# Mutating a nanobody against nucleoside 2-deoxyribosyltransferase

The target is nucleoside 2-deoxyribosyltransferase, an enzyme that transfers deoxyribose between nucleobases.

Target sequence: MTKIYLSGPMTGYPESNYPAFQKATNELRDAGHIVYSPHEFMPAGKPTVDQLRKAFAAYCKFICEEAEAIVLLPGWENSLGVSAELALAKNCQLEIIFYTGN

Starting nanobody: QVQLVESGGALVQPGGSLRLSCAASGFIFISNEERWYRQAPGKEREWVAGIDLLDGDTKYEDSVKGRFTISRDDARNTVYLQMNSLKPEDTAVYYCAKKVLTANKPGSWYWGQGTQVTVSS

Here is the predicted structure of the unmutated complex.
Amino acid sequence: MTKIYLSGPMTGYPESNYPAFQKATNELRDAGHIVYSPHEFMPAGKPTVDQLRKAFAAYCKFICEEAEAIVLLPGWENSLGVSAELALAKNCQLEIIFYTGN
Amino acid sequence: QVQLVESGGALVQPGGSLRLSCAASGFIFISNEERWYRQAPGKEREWVAGIDLLDGDTKYEDSVKGRFTISRDDARNTVYLQMNSLKPEDTAVYYCAKKVLTANKPGSWYWGQGTQVTVSS
């Protein structure tokens, strides 16, 4: 059982990339892992700047305090949010894993 | 199906060179780290080299430093081990290894079947 932060691009994707997040989340939970994924914590509609900042702070808290691994969804290379989360994960010595599922 | 397939092993003379390949397929979750190990007859398997797939950092066992080079081709999902200035003591079955997520443990090593390298006159 590994505590996993799921990281991937959302902005500019159809449905904010929720289908990719959900598929990877289901596969990781079926394998017996604990998954923290942003797609499960974002409010419906268009969040305010304040809501986005609070969500990001929560993600950073989990990465720094709880996560043992970060899983990167396809498209992670060009995402500003992933870049920040990956820097934290590397500094916290999390295991880094690439998701290749389609 | 998950597979790691090593190839490129051969019989070579001392001082020769070989390039080993490790092709990965079927992995949904690929660890950032890949390693080469070797096992000579009657000996325990030993670590040879490793590569960090995100930033390209490489590490080598002391006896192979300067002679072996690990590299990658992301487009082919393949990692290579270039072996130069081969010596009889490099004779072994060479294995590539990848960490995988498992239900019971963070990161377990998955091994290929191995490829035989023989260095002799």

The site centres on the target strand from Glu95 to Tyr99, with neighbouring helices and loops. The binder's CDR1 pairs with this strand through backbone hydrogen bonds, flanked by CDR2 and CDR3. Numbering runs sequentially along each chain, without an antibody scheme, and residues are the binder's unless marked as the target's.

All structures and outcomes here are computed, and none has been confirmed by experiment. Each mutant is built on and compared with the reference, the best design so far.

## Tryptophan in place of Leu54

With tryptophan in place of Leu54, interaction with the target is predicted to be strongly disfavoured. In CDR2, Leu54 nestles among target Trp76, Leu86, Lys90 and Phe98. The mutant cannot be placed reliably, so its contacts are unknown, but the indole may be too large for this mostly hydrophobic patch. Leucine stays.

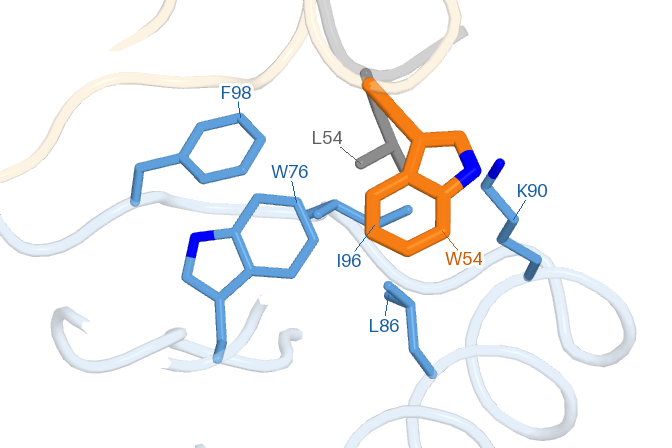
Tryptophan (orange) in place of Leu54 (gray), with target Trp76, Leu86, Lys90 and Phe98 (blue). The close-ups each come from a single predicted structure, whose polar contacts are dashed; the text goes by what most predictions agree on, which may be fewer bonds.

## Proline in place of Gly107

The binder is changed by proline in place of Gly107, and predicted binding is enhanced. Glycine only grazes target Glu95, whereas proline rests against it and may stiffen CDR3. Ala103 and Asn104 gain contacts with target Ala31, while Ile30 and Pro106 lose theirs with target Thr100 and Thr2, respectively. This becomes the reference.

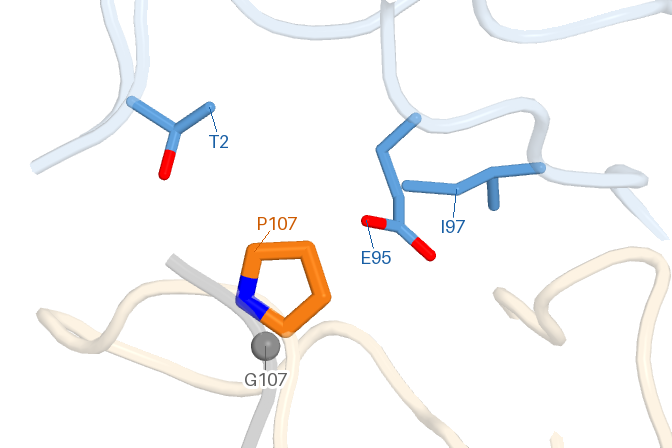
Proline in place of Gly107, with target Thr2, Glu95 and Ile97.

## Leucine in place of Ile28

A mutation is made in CDR1: leucine in place of Ile28. The computed outcome is essentially no change. Packing against target Tyr99 disappears, but the backbone hydrogen bonds to target Thr100 persist, suggesting that the main chain matters more here. The reference stands.

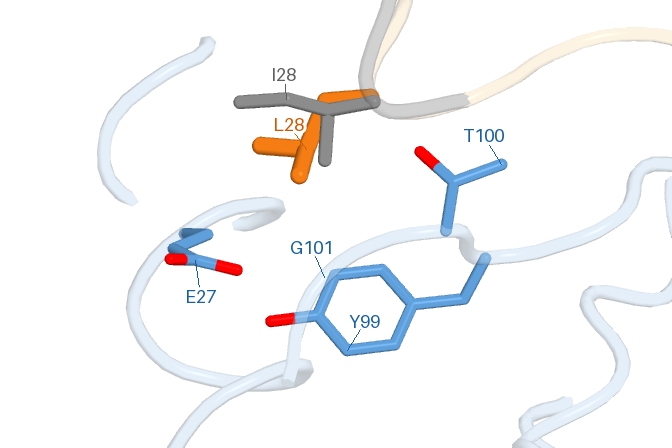
Leucine in place of Ile28, beside target Tyr99 and Thr100.

## Threonine in place of Ile28, valine in place of Ile30

With threonine in place of Ile28 and valine in place of Ile30, binding is expected to be favoured. Thr28 preserves the contacts with target Tyr99 and Thr100. Val30 keeps the backbone bond to target Phe98 and now also packs against that residue. Both smaller side chains remain beta-branched, which suits a strand, but this mutant cannot separate their effects. Both are carried forward.

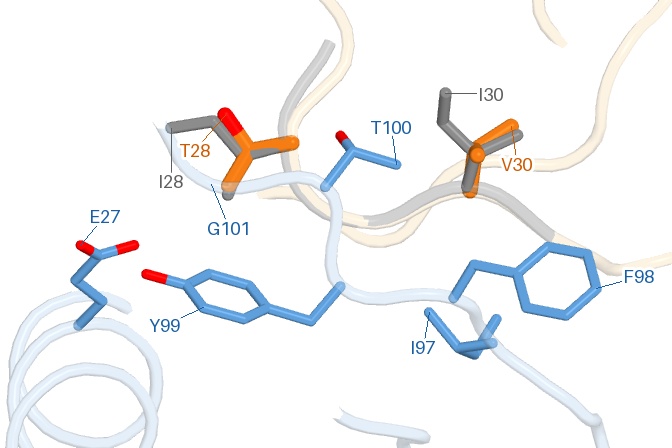
Threonine and valine in place of Ile28 and Ile30, along target Phe98, Tyr99 and Thr100.

## Tryptophan in place of Asn32 and of Ala103

The binder receives tryptophan in place of both Asn32 and Ala103. What follows is a large predicted impairment. Trp32 retains the contacts with target Ile96 and Phe98, Trp103 extends from target Ala31 to Asp30, and Ser31 gains a hydrogen bond to target Glu95. These contacts do not explain the loss, and neither mutation can be blamed alone. Both are dropped.

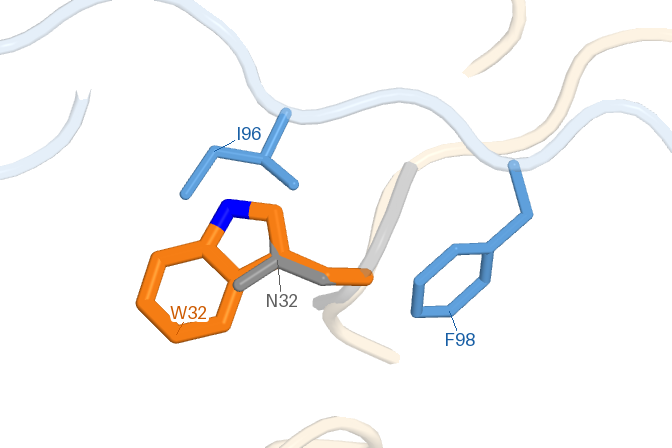
Tryptophan in place of Asn32, with target Ile96 and Phe98.

## Lysine in place of Glu33

CDR1 is given lysine in place of Glu33. The modelled outcome for binding is an improvement. Glutamate has no lasting target contact, while lysine forms a salt bridge with target Glu95, plausibly turning repulsion into attraction. Although Leu53 loses its packing against target Phe98, this becomes the reference.

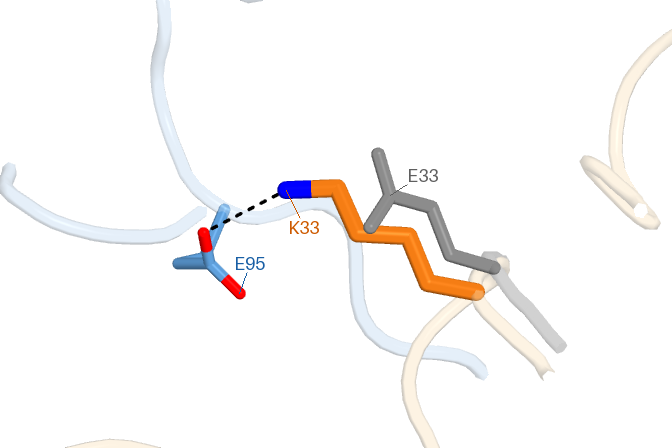
Lysine in place of Glu33, with target Glu95.

## Glycine in place of Asn104, valine in place of Pro107

With glycine in place of Asn104 and valine in place of Pro107, interaction is predicted to be disfavoured. Gly104 keeps the backbone bond to target Ala31, and Val107 touches target Ile97 as well as Glu95. Leu101 reaches target Ile4, while Val30 stops packing against target Phe98. Either mutation could make CDR3 more flexible, perhaps outweighing the added contacts. Neither is kept.

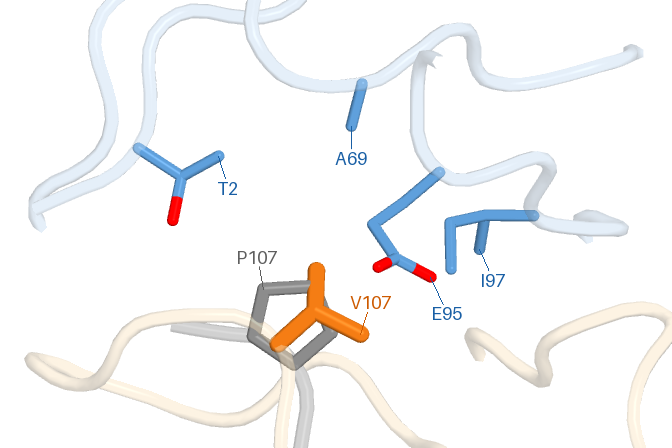
Valine in place of Pro107, near target Glu95 and Ile97.

## Leucine in place of Asn32, tyrosine in place of Leu54

The binder takes leucine in place of Asn32 and tyrosine in place of Leu54, and computed binding is impaired. Leu32 adds target Trp76 to its contacts, and Tyr54 trades target Phe98 for Ile96. Asp55 gains a salt bridge to target Lys90, but Lys33 loses its own to target Glu95, and Val30 its packing against target Phe98. The new side chains may crowd their shared patch. Both are discarded.

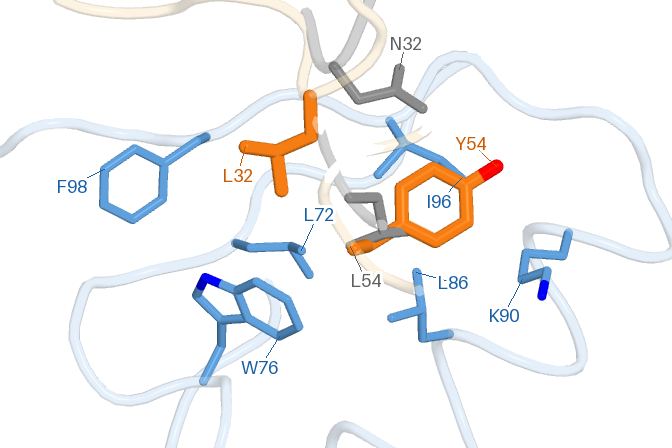
Leucine and tyrosine in place of Asn32 and Leu54, with target Trp76, Ile96 and Phe98.

## Leucine in place of Thr28

A mutation is made: leucine in place of Thr28. The predicted outcome is no appreciable change. The backbone bonds to target Thr100 hold, while packing against target Tyr99 is lost, as is that of Val30 against target Phe98. Neither packing contact seems essential here. Threonine stays.

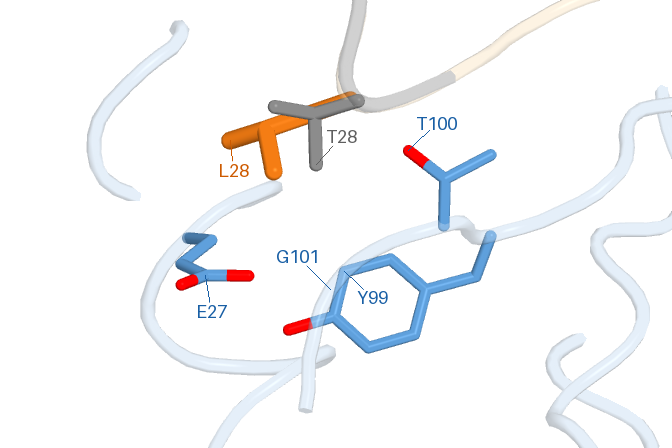
Leucine in place of Thr28, beside target Tyr99 and Thr100.

## Methionine in place of Phe27

With methionine in place of Phe27, binding is expected to be largely unaffected. Either CDR1 residue bonds to target Thr100 through its backbone, which probably explains the tolerance. Pro107 picks up target Ile97 without evident benefit, and the reference is unchanged.

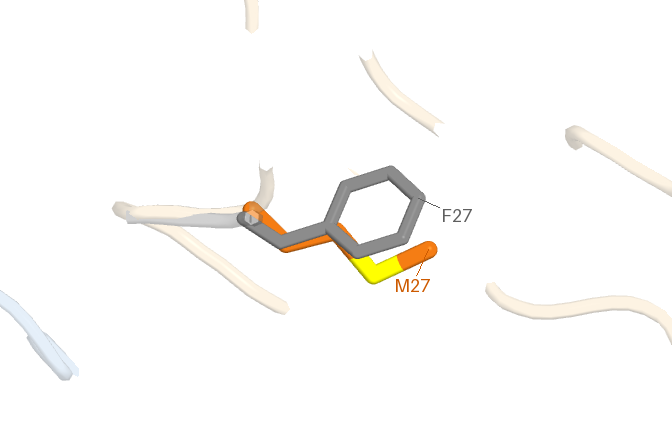
Methionine in place of Phe27, with no target residue near enough to draw.

## Asparagine in place of Asp52

CDR2 is changed by asparagine in place of Asp52, with no net effect on modelled binding. Neither residue holds a steady target contact, so this charge appears unimportant. Ser31 gains a hydrogen bond to target Glu95, but the mutation is not kept.

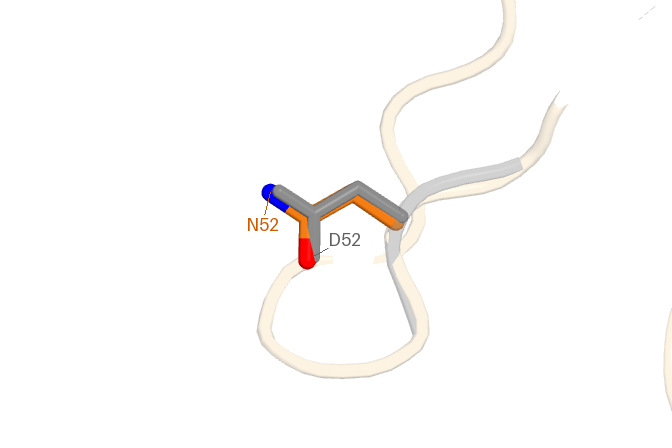
Asparagine in place of Asp52, with no target residue in drawing range.

## Phenylalanine in place of Thr28, valine in place of Leu101

Two mutations are made: phenylalanine in place of Thr28 and valine in place of Leu101. The predicted outcome is a decline. Both positions keep their contacts, with Phe28 adding target Gly101 and Val101 adding target Ile97. Val30 loses its packing against target Phe98, but that was tolerated earlier, so the cause is unclear. The reference stands.

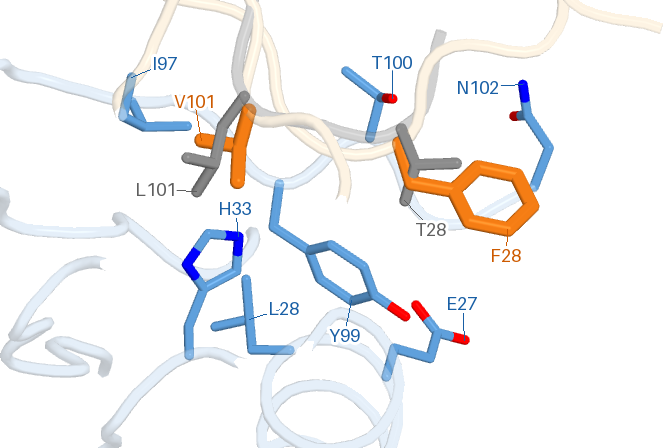
Phenylalanine and valine in place of Thr28 and Leu101, with target His33, Ile97 and Tyr99.

## Tyrosine in place of Leu101

With tyrosine in place of Leu101, interaction is computed to be strongly disfavoured. This CDR3 leucine lies against target His33, whereas tyrosine meets target Ile97 and hydrogen-bonds to target Glu95. The Lys33 salt bridge and Lys99 packing at that glutamate both vanish, along with Val30 packing against target Phe98. The long phenol side chain may displace better partners, and leucine is retained.

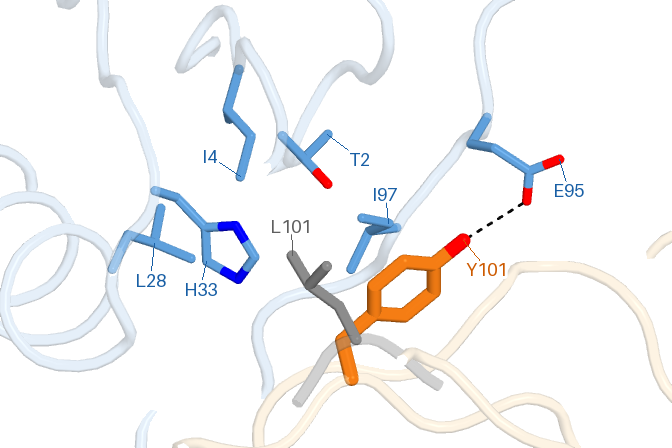
Tyrosine in place of Leu101, among target His33, Glu95 and Ile97.

## Threonine in place of Ser31

The binder is changed by threonine in place of Ser31. What follows is enhanced predicted binding. Serine only brushes the target strand from Glu95 to Phe98, while threonine settles against target Glu95. Its extra methyl may fill a small gap and favour an extended CDR1. This becomes the reference.

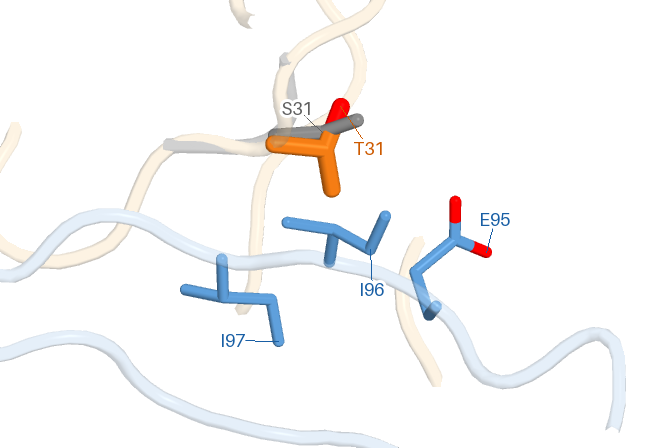
Threonine in place of Ser31, along target Glu95, Ile96 and Ile97.

## Glutamine in place of Thr31

A mutation is made: glutamine in place of Thr31. The computed outcome is a decline. A hydrogen bond replaces the packing against target Glu95, and Lys33 loses its salt bridge, suggesting competition for the carboxylate. Val30 and Leu54 also shed packing contacts, while Leu53 and Pro107 gain some. Threonine stays.

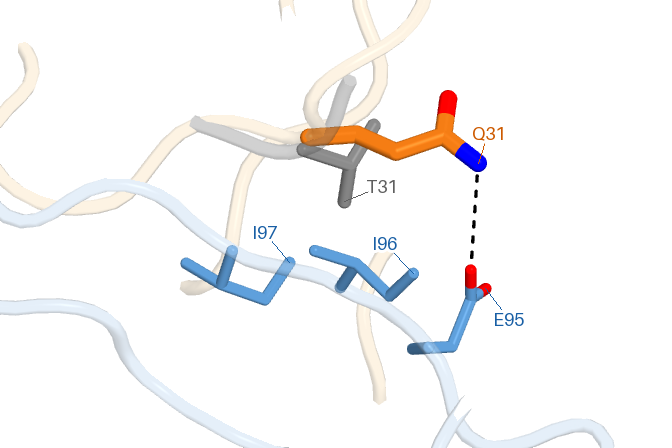
Glutamine in place of Thr31, along target Glu95, Ile96 and Ile97.

## Threonine in place of Leu53

With threonine in place of Leu53, interaction is predicted to be essentially unaffected. Both side chains merely skim target Phe98, so this CDR2 position seems too peripheral for the added polarity to matter. The reference is kept.

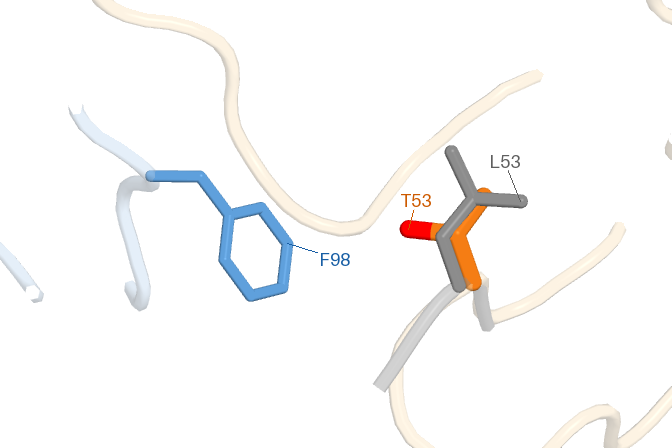
Threonine in place of Leu53, near target Phe98.

## Tyrosine in place of Asn104

CDR3 receives tyrosine in place of Asn104, with no net effect on expected binding. Tyrosine keeps the backbone bond to target Ala31, lies against target Ala31 and Gly32, and hydrogen-bonds to the backbone of target Asp30. These additions may be too exposed to help. Asparagine stays.

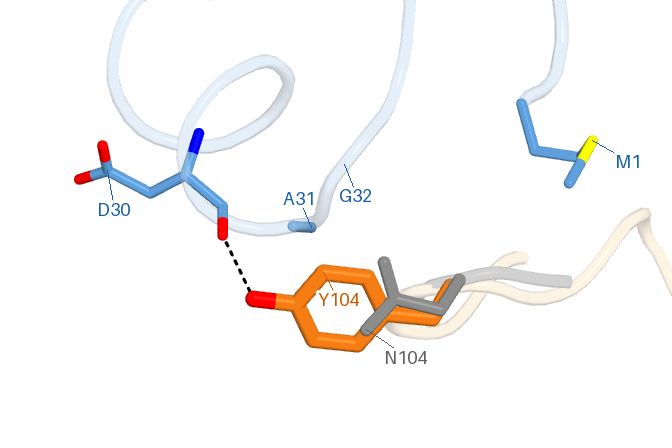
Tyrosine in place of Asn104, with target Asp30, Ala31 and Gly32.

## Isoleucine in place of Thr28

The starting residue is restored: isoleucine in place of Thr28. The modelled outcome is no real change, and contacts with target Tyr99 and Thr100 are the same. This hints that Val30 drove the earlier paired gain, although the background has since changed. Threonine remains.

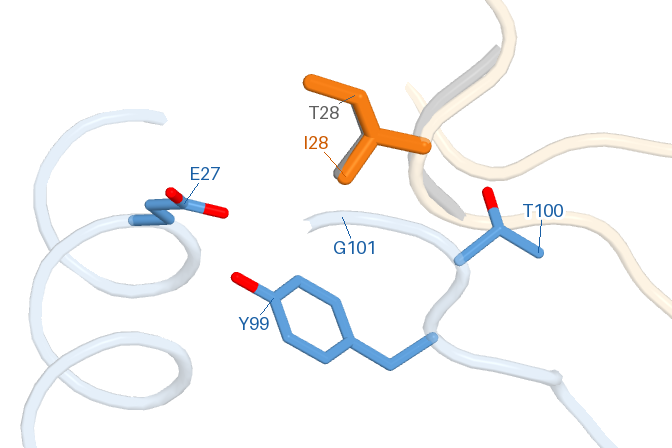
Isoleucine in place of Thr28, beside target Tyr99 and Thr100.

## Leucine in place of Thr28, alongside Thr31

With leucine in place of Thr28, now on a reference carrying Thr31, predicted binding is again about the same. Packing against target Tyr99 goes and the backbone bonds to target Thr100 survive, consistent with a mainly backbone role. The reference stands.

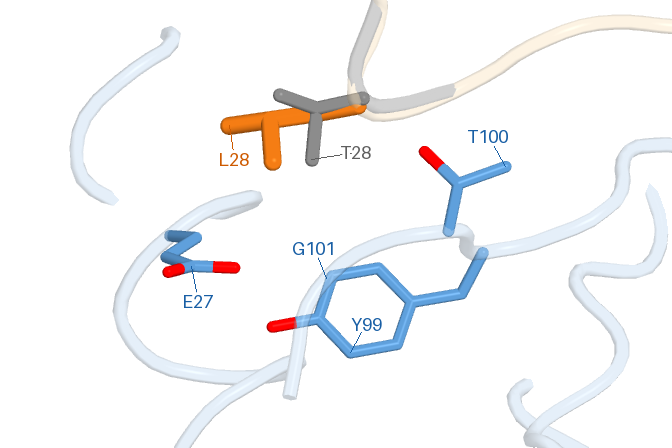
Leucine in place of Thr28, with target Tyr99 and Thr100.

## The final design and what the target wants

The best design carries Thr28, Val30, Thr31, Lys33 and Pro107. It is predicted to bind far better than the starting nanobody, with a confidently modelled interface.

Final sequence: QVQLVESGGALVQPGGSLRLSCAASGFTFVTNKERWYRQAPGKEREWVAGIDLLDGDTKYEDSVKGRFTISRDDARNTVYLQMNSLKPEDTAVYYCAKKVLTANKPPSWYWGQGTQVTVSS

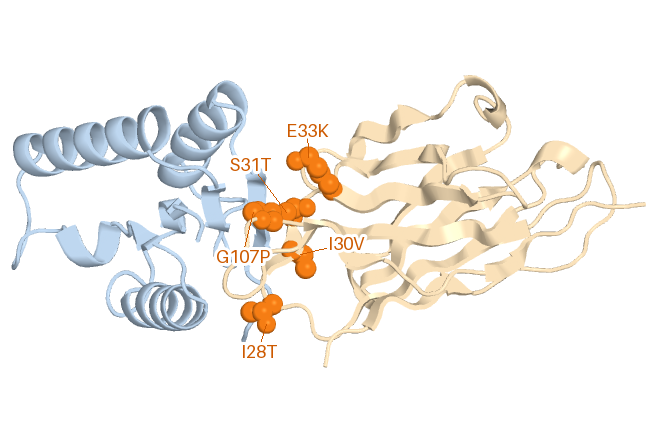
The final complex, with the target pale blue, the binder pale orange and the mutated side chains as orange spheres.

The predictions favour a CDR1 whose backbone at positions 28, 30 and 32 pairs with target Thr100, Phe98 and Ile96. Small beta-branched residues suit positions 30 and 31, while 28 accepts threonine, isoleucine or leucine. Phe29, never mutated, covers target Leu28, Val71, Ile97 and Tyr99. Medium-sized aliphatic side chains appear to suit positions 54 and 101, where no mutant betters leucine. Around target Glu95, the favoured arrangement combines positive charge from Lys33 and Lys99 with compact packing from Thr31 and Pro107.

The predictions argue against large aromatics at 54 and 101, and against long polar side chains that reach target Glu95 at the expense of the Lys33 salt bridge. Paired mutants also caution, less definitely, against bulk at 32 and 103 and against loosening CDR3. Extra contacts alone do not ensure better predicted binding.